Biochemist: The target is a bacterial SnoaL-like domain-containing protein: MTPQQLTQAQLDAYNRHDINAFMDNYAEDVLVRLFPSNQVLFSNSADMATYYAKNRFNLPNLHAQLVERLVQGNIVIDKELVTGLGSEPVSVIAMYEVVGTKIKNVWFIQ

The starting nanobody, numbered sequentially along its chain, is: QVQLVESGGGLVQPGRSLRLSCAASGYTIIDAYVAWYRQAPGKQRELVASIFLGDNTYYADSVKGRFTISRDNGKNTVYLQMNSLKPEDTAVYYCNVDIFVYWGQGTQVTVSS

The predicted pose of the binder on its target:
């Protein structure tokens, strides 16, 4: 899978609320951070899976619309509009670094 | 409906302390990302402190060692303890829950002699 195919696969799984299909795209030692603070949110896939199952995929109307995607080598940057999460749509920008066949690093832009 | 109400702001002299509160209703904050932002007149909103999953905290360099973020899950409330306040801490302070999802209306902090 190309970096953009892998990133699309996790987005499609997110929109199906399928935790197993979602997490299959991530390395076991995935590092999820905020940018520019670099605060670590998750440092492994198990903790990430627990959080998303409990706090995202429990929401029946959760949907992330891909607004724009940029690709440079093994880096994918997605701008998304997320609905069903709060009372208003939420704009999210996420940067993904693919290493081998898995997403190894994620930054959510602050 | 989720509501966040910030309180505890005011006018204080430099070197004094304030404790800000962010009380949440309609949302359980126990595992949530919660952050305090501030915005001074004519400036962009800046991250001050955040807390996520237990003791995972962040502080901006300008406040590190002076400010402490904490939460009381029984009261569904997040606090910002602000010690050794300086004039440059003057701003409206906003509570953010769930990484940009929910915002409070803000509470004014003014540090002036």
């Amino acid at each position: 899978m190309t970096p953009q195919q892998l990133t699309q696969a996790q987005l499609d799984a997110y929109n199906r609320h399928d935790i197993n299909a979602f997490m299959d795209n991530y390395a076991e030692d995935v590092l999820v951070r905020l940018f520019p603070s670099n605060q670590v949110l998750f440092s492994n896939s198990a903790d990430m899976a627990t959080y998303y199952a409990k706090n995202r995929f429990n929401l029946p109307n959760l949907h992330a619309q891909l607004v724009e995607r940029l690709v440079q080598g093994n880096i994918v940057i997605d701008k998304e509009l997320v609905t069903g999460l709060g009372s208003e749509p939420v704009s999210v920008i996420a940067m993904y670094e693919v290493v081998g066949t898995k997403i190894k690093n994620v930054w959510f832009i602050q | 409906q989720v509501q966040l109400v910030e309180s505890g702001g005011g006018l204080v002299q430099p070197g004094r302390s304030l404790r800000l509160s962010c009380a949440a209703s309609g949302y359980t904050i126990i595992d949530a990302y919660v952050a305090w932002y501030r915005q001074a007149p004519g400036k962009q909103r800046e991250l001050v402190a955040s807390i996520f999953l237990g003791d995972n905290t962040y502080y901006a360099d300008s406040v590190k060692g002076r400010f402490t973020i904490s939460r009381d899950n029984g009261k569904n409330t997040v606090y910002l303890q602000m010690n050794s306040l300086k004039p440059e801490d003057t701003a409206v302070y906003y509570c953010n829950v769930d990484i940009f999802v929910y915002w409070g209306q803000g509470t004014q902090v003014t540090v002036s002699s």

Structural biologist: All the structures and binding outcomes we discuss are computed predictions, and none comes from an experiment.

Biochemist: What happens with A32I in CDR1 and F52K in CDR2?

Structural biologist: That mutant ranks better and becomes the current lead. Ala32 has no stable contact, whereas the larger Ile32 reaches the target's helical Tyr51 and Asn55. Phe52 lies against target Leu41, Phe42 and Tyr51; Lys52 keeps Leu41 and hydrogen-bonds to the Val40 backbone, which binder Asn56 releases. Binder Tyr33 also gains a hydrogen bond to target Gln39. Neither replacement can be credited alone.

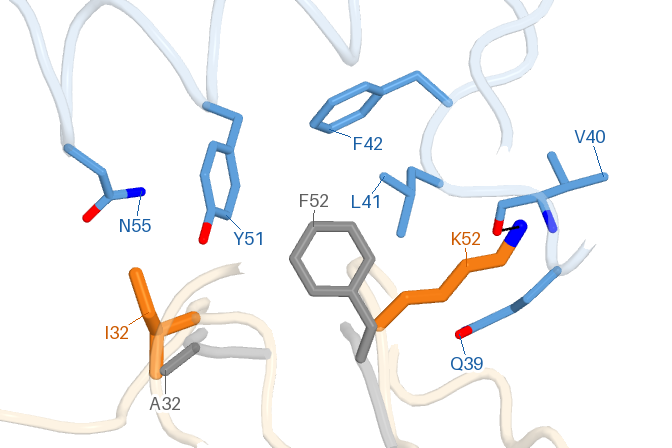
A32I and F52K are shown with old side chains gray, new ones orange, and target residues, including Val40, Leu41, Tyr51 and Asn55, blue. Throughout, dashed lines are the polar contacts of just the one model drawn; the discussion ignores those that don't recur across predictions.

Biochemist: With both carried forward, what about I99L in CDR3?

Structural biologist: It ranks far worse. Both side chains rest against target Leu41 and Tyr51, so the contacts don't explain the drop. Isoleucine branches nearer the backbone, which may fit better here.

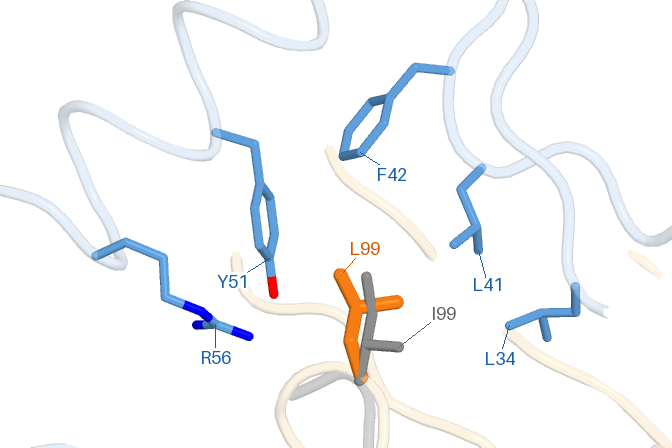
I99L is shown among target Leu41, Phe42 and Tyr51.

Biochemist: And its neighbor, D98Y?

Structural biologist: That scores far below the current lead. Asp98 hydrogen-bonds to target Tyr51 and forms a salt bridge with Arg56. The mutant cannot be placed reliably, but a bulky, neutral tyrosine would forfeit that charge pairing.

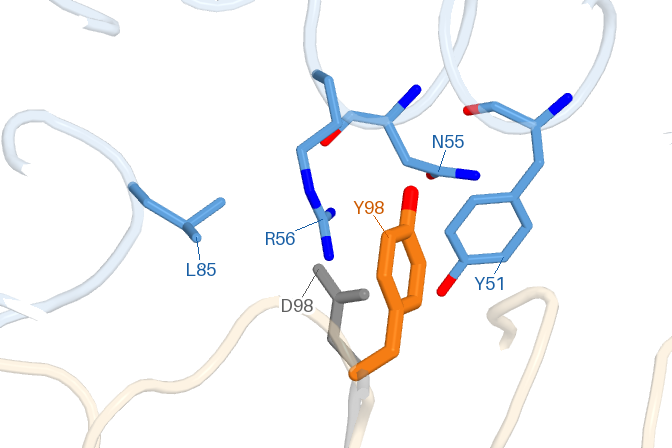
D98Y is overlaid on the lead's pose beside target Tyr51 and Arg56.

Biochemist: How does I30L in CDR1 fare with Y102K in CDR3?

Structural biologist: The pair makes a much poorer predicted binder, with no dependable pose. In the lead, Ile30 only grazes target Lys54, while Tyr102 hydrogen-bonds to the target's Leu85 backbone and covers Gly86. Losing that ring may matter more, but the effects aren't separated.

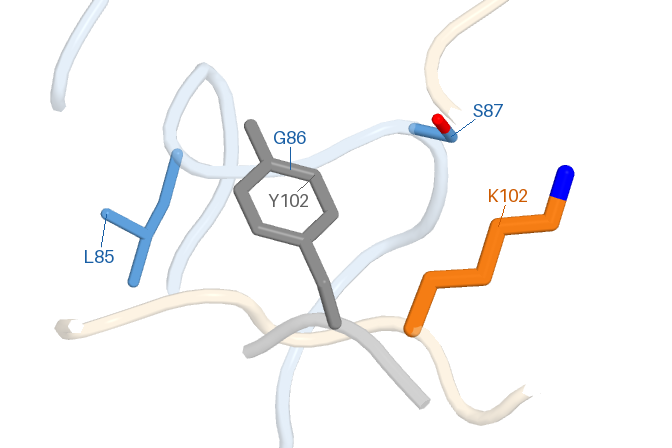
Y102K is superimposed on the lead's pose near target Leu85, Gly86 and Ser87.

Biochemist: What about S50T in CDR2 together with I99Q?

Structural biologist: It ranks far lower, and its placement is uncertain. Threonine adds a methyl where Ser50 hydrogen-bonds to target Gln39, and glutamine puts a polar amide where Ile99 meets target Leu41 and Tyr51. Either could be responsible.

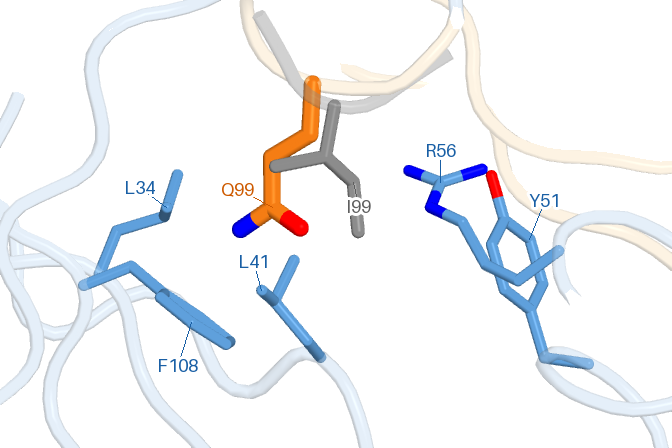
I99Q is laid onto the lead's pose by target Leu34, Leu41 and Tyr51.

Biochemist: What does D98V do?

Structural biologist: This mutant ranks far worse and has no trustworthy pose. Valine is close to aspartate in size but cannot make its polar bonds to target Tyr51 and Arg56, which suggests that bulk isn't the whole problem here.

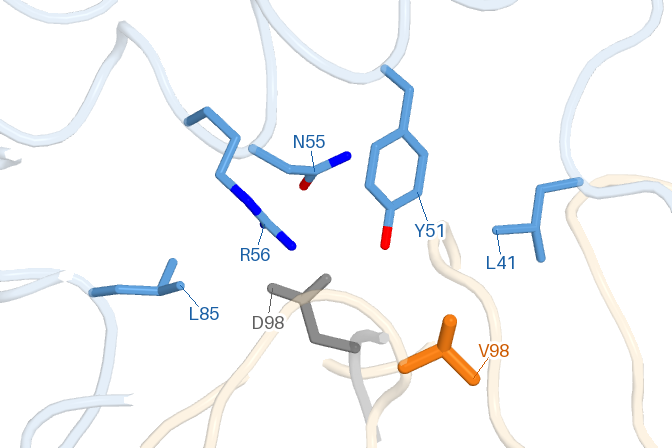
D98V is overlaid on the lead's pose near target Tyr51 and Arg56.

Biochemist: And S50W?

Structural biologist: It scores far below the lead. Tryptophan removes the small hydroxyl that bonds to target Gln39, and its rings may crowd the site, though the modelled arrangement is too uncertain to confirm that.

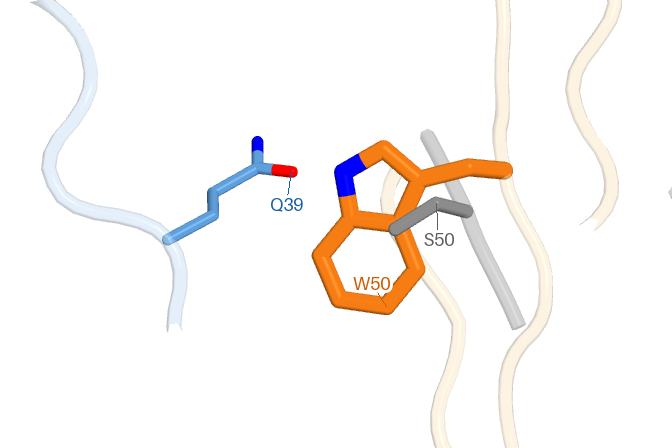
S50W is shown beside target Gln39.

Biochemist: Back in CDR1, how does I32L compare?

Structural biologist: It ranks about the same, so Ile32 stays. Leucine keeps the contact with target Asn55 and loses Tyr51, while binder Asp98 gains a backbone hydrogen bond with target Arg56. The position seems to tolerate either branching pattern.

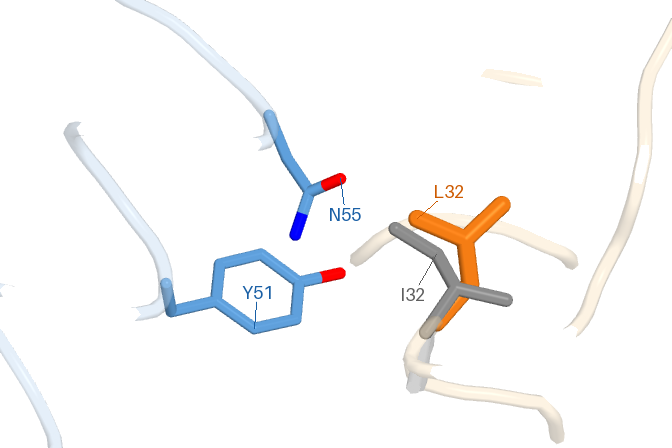
I32L appears with target Tyr51 and Asn55.

Biochemist: What comes of Y58W in CDR2?

Structural biologist: The modelled interface improves, making this the current lead. Tyr58 touches only Gln39 of the target, whereas Trp58 spans both Ser37 and Gln39. The broader ring system probably covers that loop more fully.

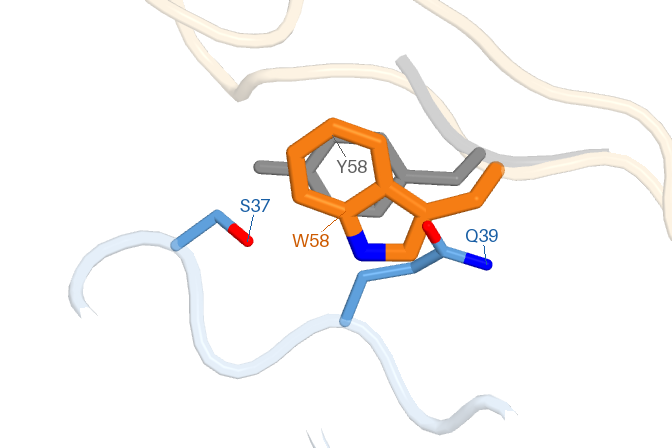
Y58W is shown next to target Ser37 and Gln39.

Biochemist: From there, what about Y33L in CDR1 with W58F?

Structural biologist: The combination ranks far lower. Tyr33 hydrogen-bonds to target Gln39 and nestles against Gln39, Leu41 and Tyr51; leucine retains only Leu41. Phe58 keeps target Ser37 but loses Gln39, and binder Phe100 parts from target Phe108 and Ile109. Both replacements withdraw contact from Gln39, so this mutant alone can't assign blame.

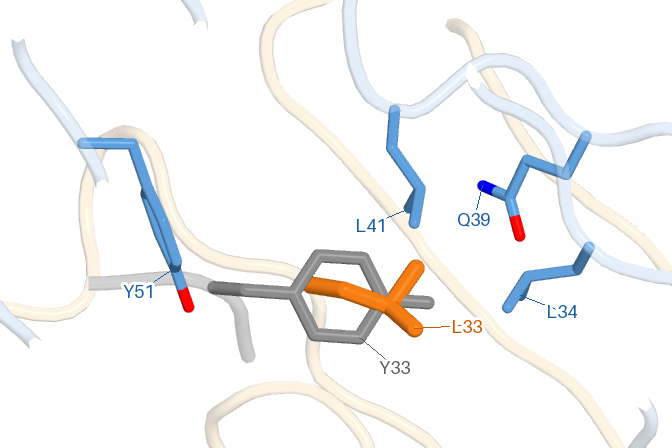
Y33L is drawn with target Leu34, Gln39, Leu41 and Tyr51.

Biochemist: How about V101N in CDR3?

Structural biologist: The modelled interface deteriorates sharply. Val101 sits against target Leu85, but the polar asparagine meets Gln110 instead, and the nanobody shifts. New contacts form with target Glu88 and Val90, while binder Asp31 loses its salt bridge to target Lys54, and Tyr33 its hydrogen bond to Gln39. Valine's nonpolar contact may help hold the whole binder in register.

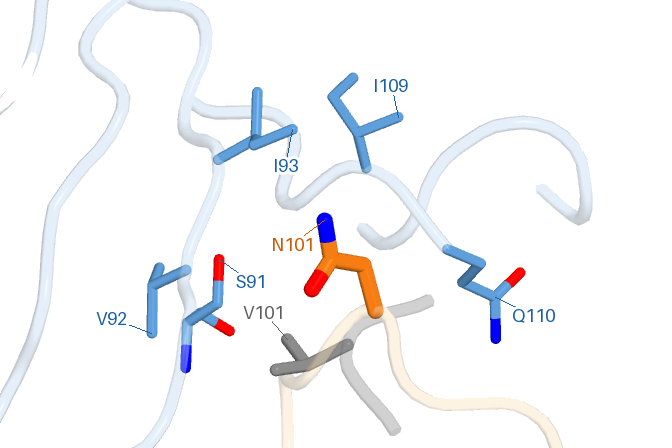
V101N is shown near target Val92, Ile109 and Gln110, with the lead laid onto the mutant's pose.

Biochemist: And W58N?

Structural biologist: It is a much poorer predicted binder. Asparagine still touches target Gln39 but misses Ser37, and binder Tyr33 loses its packing against Gln39. That fits a preference for a broad ring over this loop.

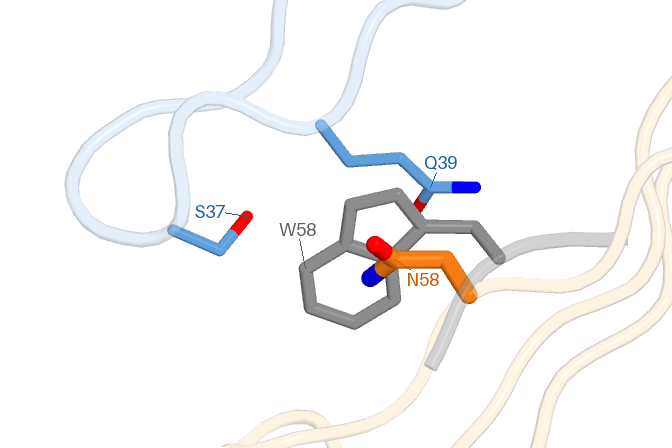
W58N appears beside target Ser37 and Gln39.

Biochemist: What does Y33L do by itself?

Structural biologist: It ranks far worse, even with Trp58 in place. Leu33 touches target Leu34 and Leu41 but gives up Gln39 and Tyr51, which also lose contact with binder Leu47 and Leu53, respectively. Hydrophobicity alone apparently can't substitute for tyrosine's ring and hydroxyl.

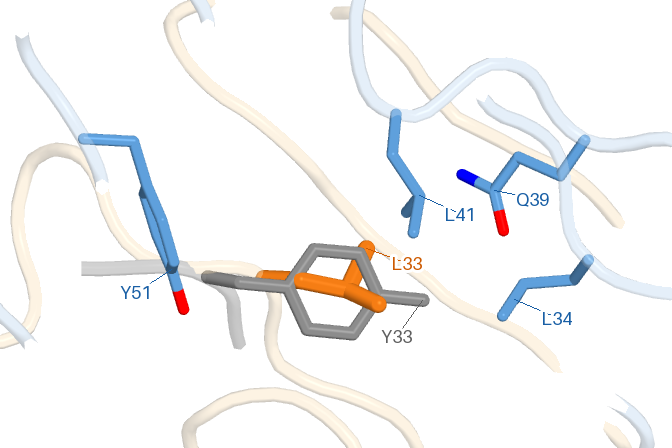
Y33L is shown among target Leu34, Gln39, Leu41 and Tyr51.

Biochemist: Where does D98S land?

Structural biologist: It scores far below the lead, without a reliable pose. Serine can hydrogen-bond, but it is short and uncharged. Taken with tyrosine and valine, it points to a need for the carboxylate facing target Arg56 and Tyr51.

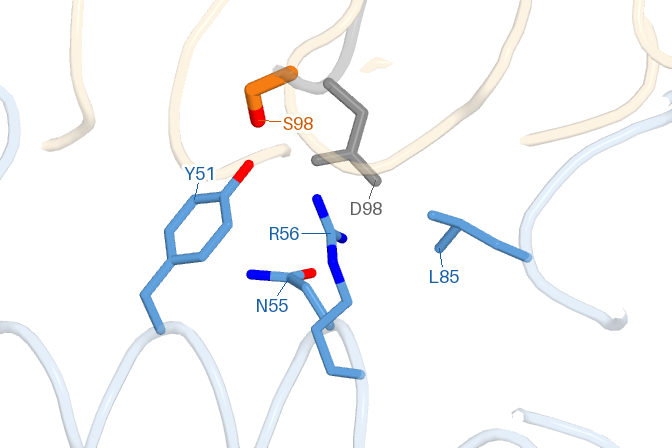
D98S is superimposed on the lead's pose by target Tyr51 and Arg56.

Biochemist: What if W58Y accompanies F100E in CDR3?

Structural biologist: That mutant ranks far lower. Returning to Tyr58 gives up target Ser37. Phe100 lies against target Leu34, Phe108, Ile109 and Gln110, whereas glutamate only hydrogen-bonds to Gln110. A charge probably suits this largely nonpolar patch poorly, though reversing the earlier gain at position 58 likely contributes.

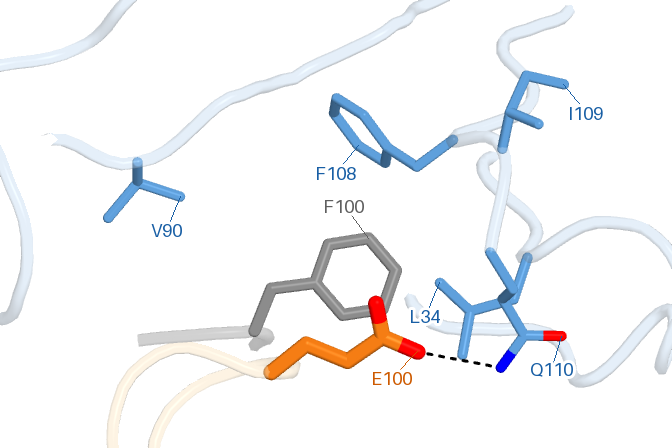
F100E is drawn with target Leu34, Phe108, Ile109 and Gln110.

Biochemist: And Y33N?

Structural biologist: It ranks far worse, and no convincing placement emerges. Asparagine is polar but presumably too short to bridge target Gln39, Leu41 and Tyr51 as tyrosine does.

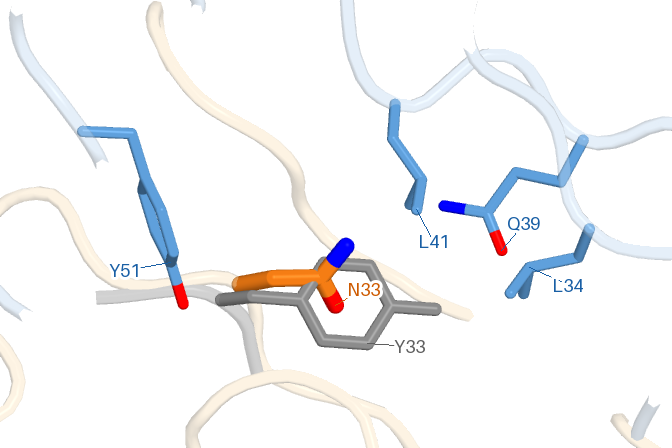
Y33N appears with target Gln39, Leu41 and Tyr51.

Biochemist: How does F100L fare?

Structural biologist: It ranks higher and becomes the current lead. Leu100 keeps target Leu34 and Gln110 while releasing Phe108 and Ile109. The binder's framework Tyr37 now reaches Gln110, and its Tyr102 moves its packing from target Gly86 to Leu85. A smaller side chain that stays nonpolar may let its neighbors settle more closely.

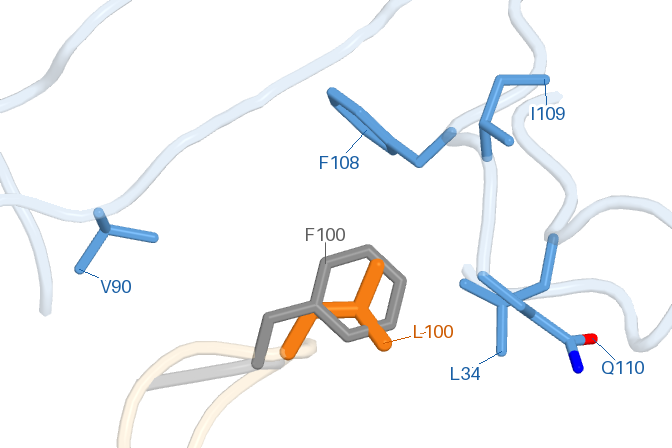
F100L is shown among target Leu34, Phe108, Ile109 and Gln110.

Biochemist: On that background, what about Y33S with L53S in CDR2?

Structural biologist: The result is a far poorer predicted binder whose pose is unresolved. In the lead, both Tyr33 and Leu53 lean on target Tyr51. Two serines would strip away much of that packing, though their separate costs are unknown.

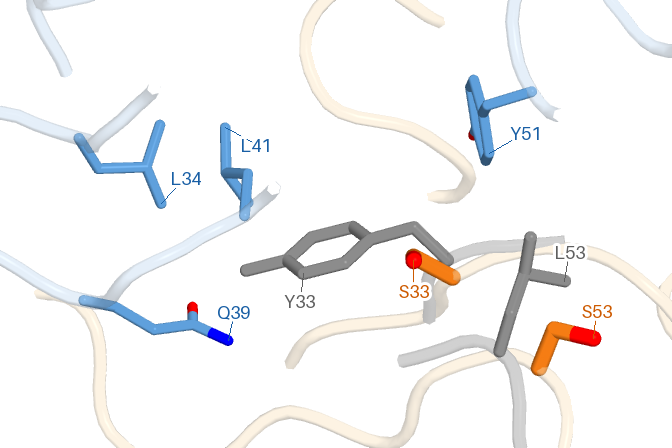
Y33S and L53S are overlaid on the lead's pose near target Gln39, Leu41 and Tyr51.

Biochemist: And Y33H with L100I?

Structural biologist: This scores far below the lead. His33 preserves the hydrogen bond to target Gln39 and the packing on Leu41 and Tyr51, adding a backbone hydrogen bond with Tyr51, but no longer packs against Gln39. Ile100 loses target Gln110 and merely brushes Leu34, Val90, Val92 and Ile109. Looser packing at either position could explain the drop.

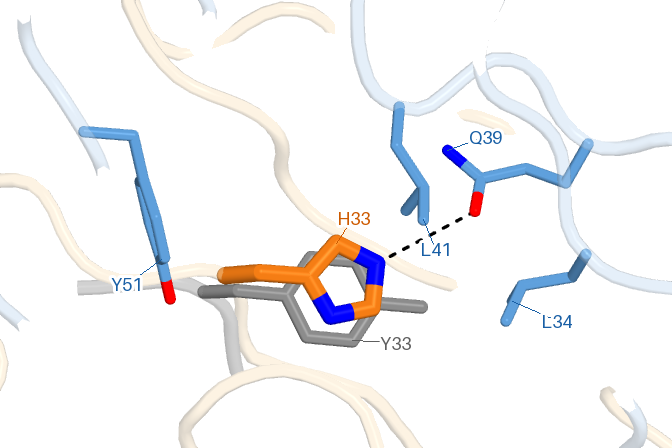
Y33H is drawn beside target Gln39, Leu41 and Tyr51.

Biochemist: Which design is best overall?

Structural biologist: The one carrying A32I, F52K, Y58W and F100L. It ranks far better than the start, and its interface is predicted with confidence: QVQLVESGGGLVQPGRSLRLSCAASGYTIIDIYVAWYRQAPGKQRELVASIKLGDNTWYADSVKGRFTISRDNGKNTVYLQMNSLKPEDTAVYYCNVDILVYWGQGTQVTVSS

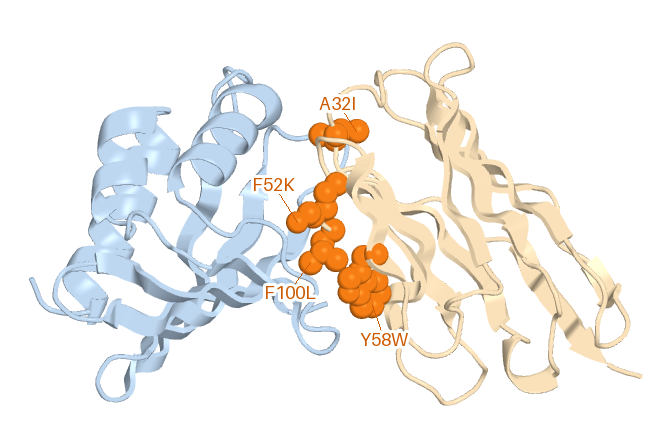
The whole complex shows the target in pale blue and the binder in pale orange, with side chains that differ from the start as orange spheres.

Biochemist: So what does this target want from a binder?

Structural biologist: The predictions favor Asp98 for its charge opposite target Arg56 and its hydrogen bond to Tyr51, Tyr33 for a hydrogen-bonding ring spanning target Gln39, Leu41 and Tyr51, and Ile99 for nonpolar packing on Leu41 and Tyr51. Along the target's Ser37 to Gln39 loop, they favor a broad Trp58 and a small, polar Ser50.

Medium-sized aliphatic side chains suit the surroundings: isoleucine or leucine at 32, Leu100 against target Leu34 and Gln110, and Val101 against target Leu85. The best model also pairs Asp31 with target Lys54 and bonds Lys52 and Tyr102 to the target's backbone, though their individual importance isn't isolated.

The predictions disfavor removing the charge at 98, shrinking Tyr33 or Trp58, putting a bulky ring at 50, and making 101 polar. Polar residues at 99 and 100 look unfavorable too, but that evidence comes from paired replacements. Even similar side chains need checking at each site, since exchanging isoleucine for leucine changes little at 32 and ranks far worse at 99.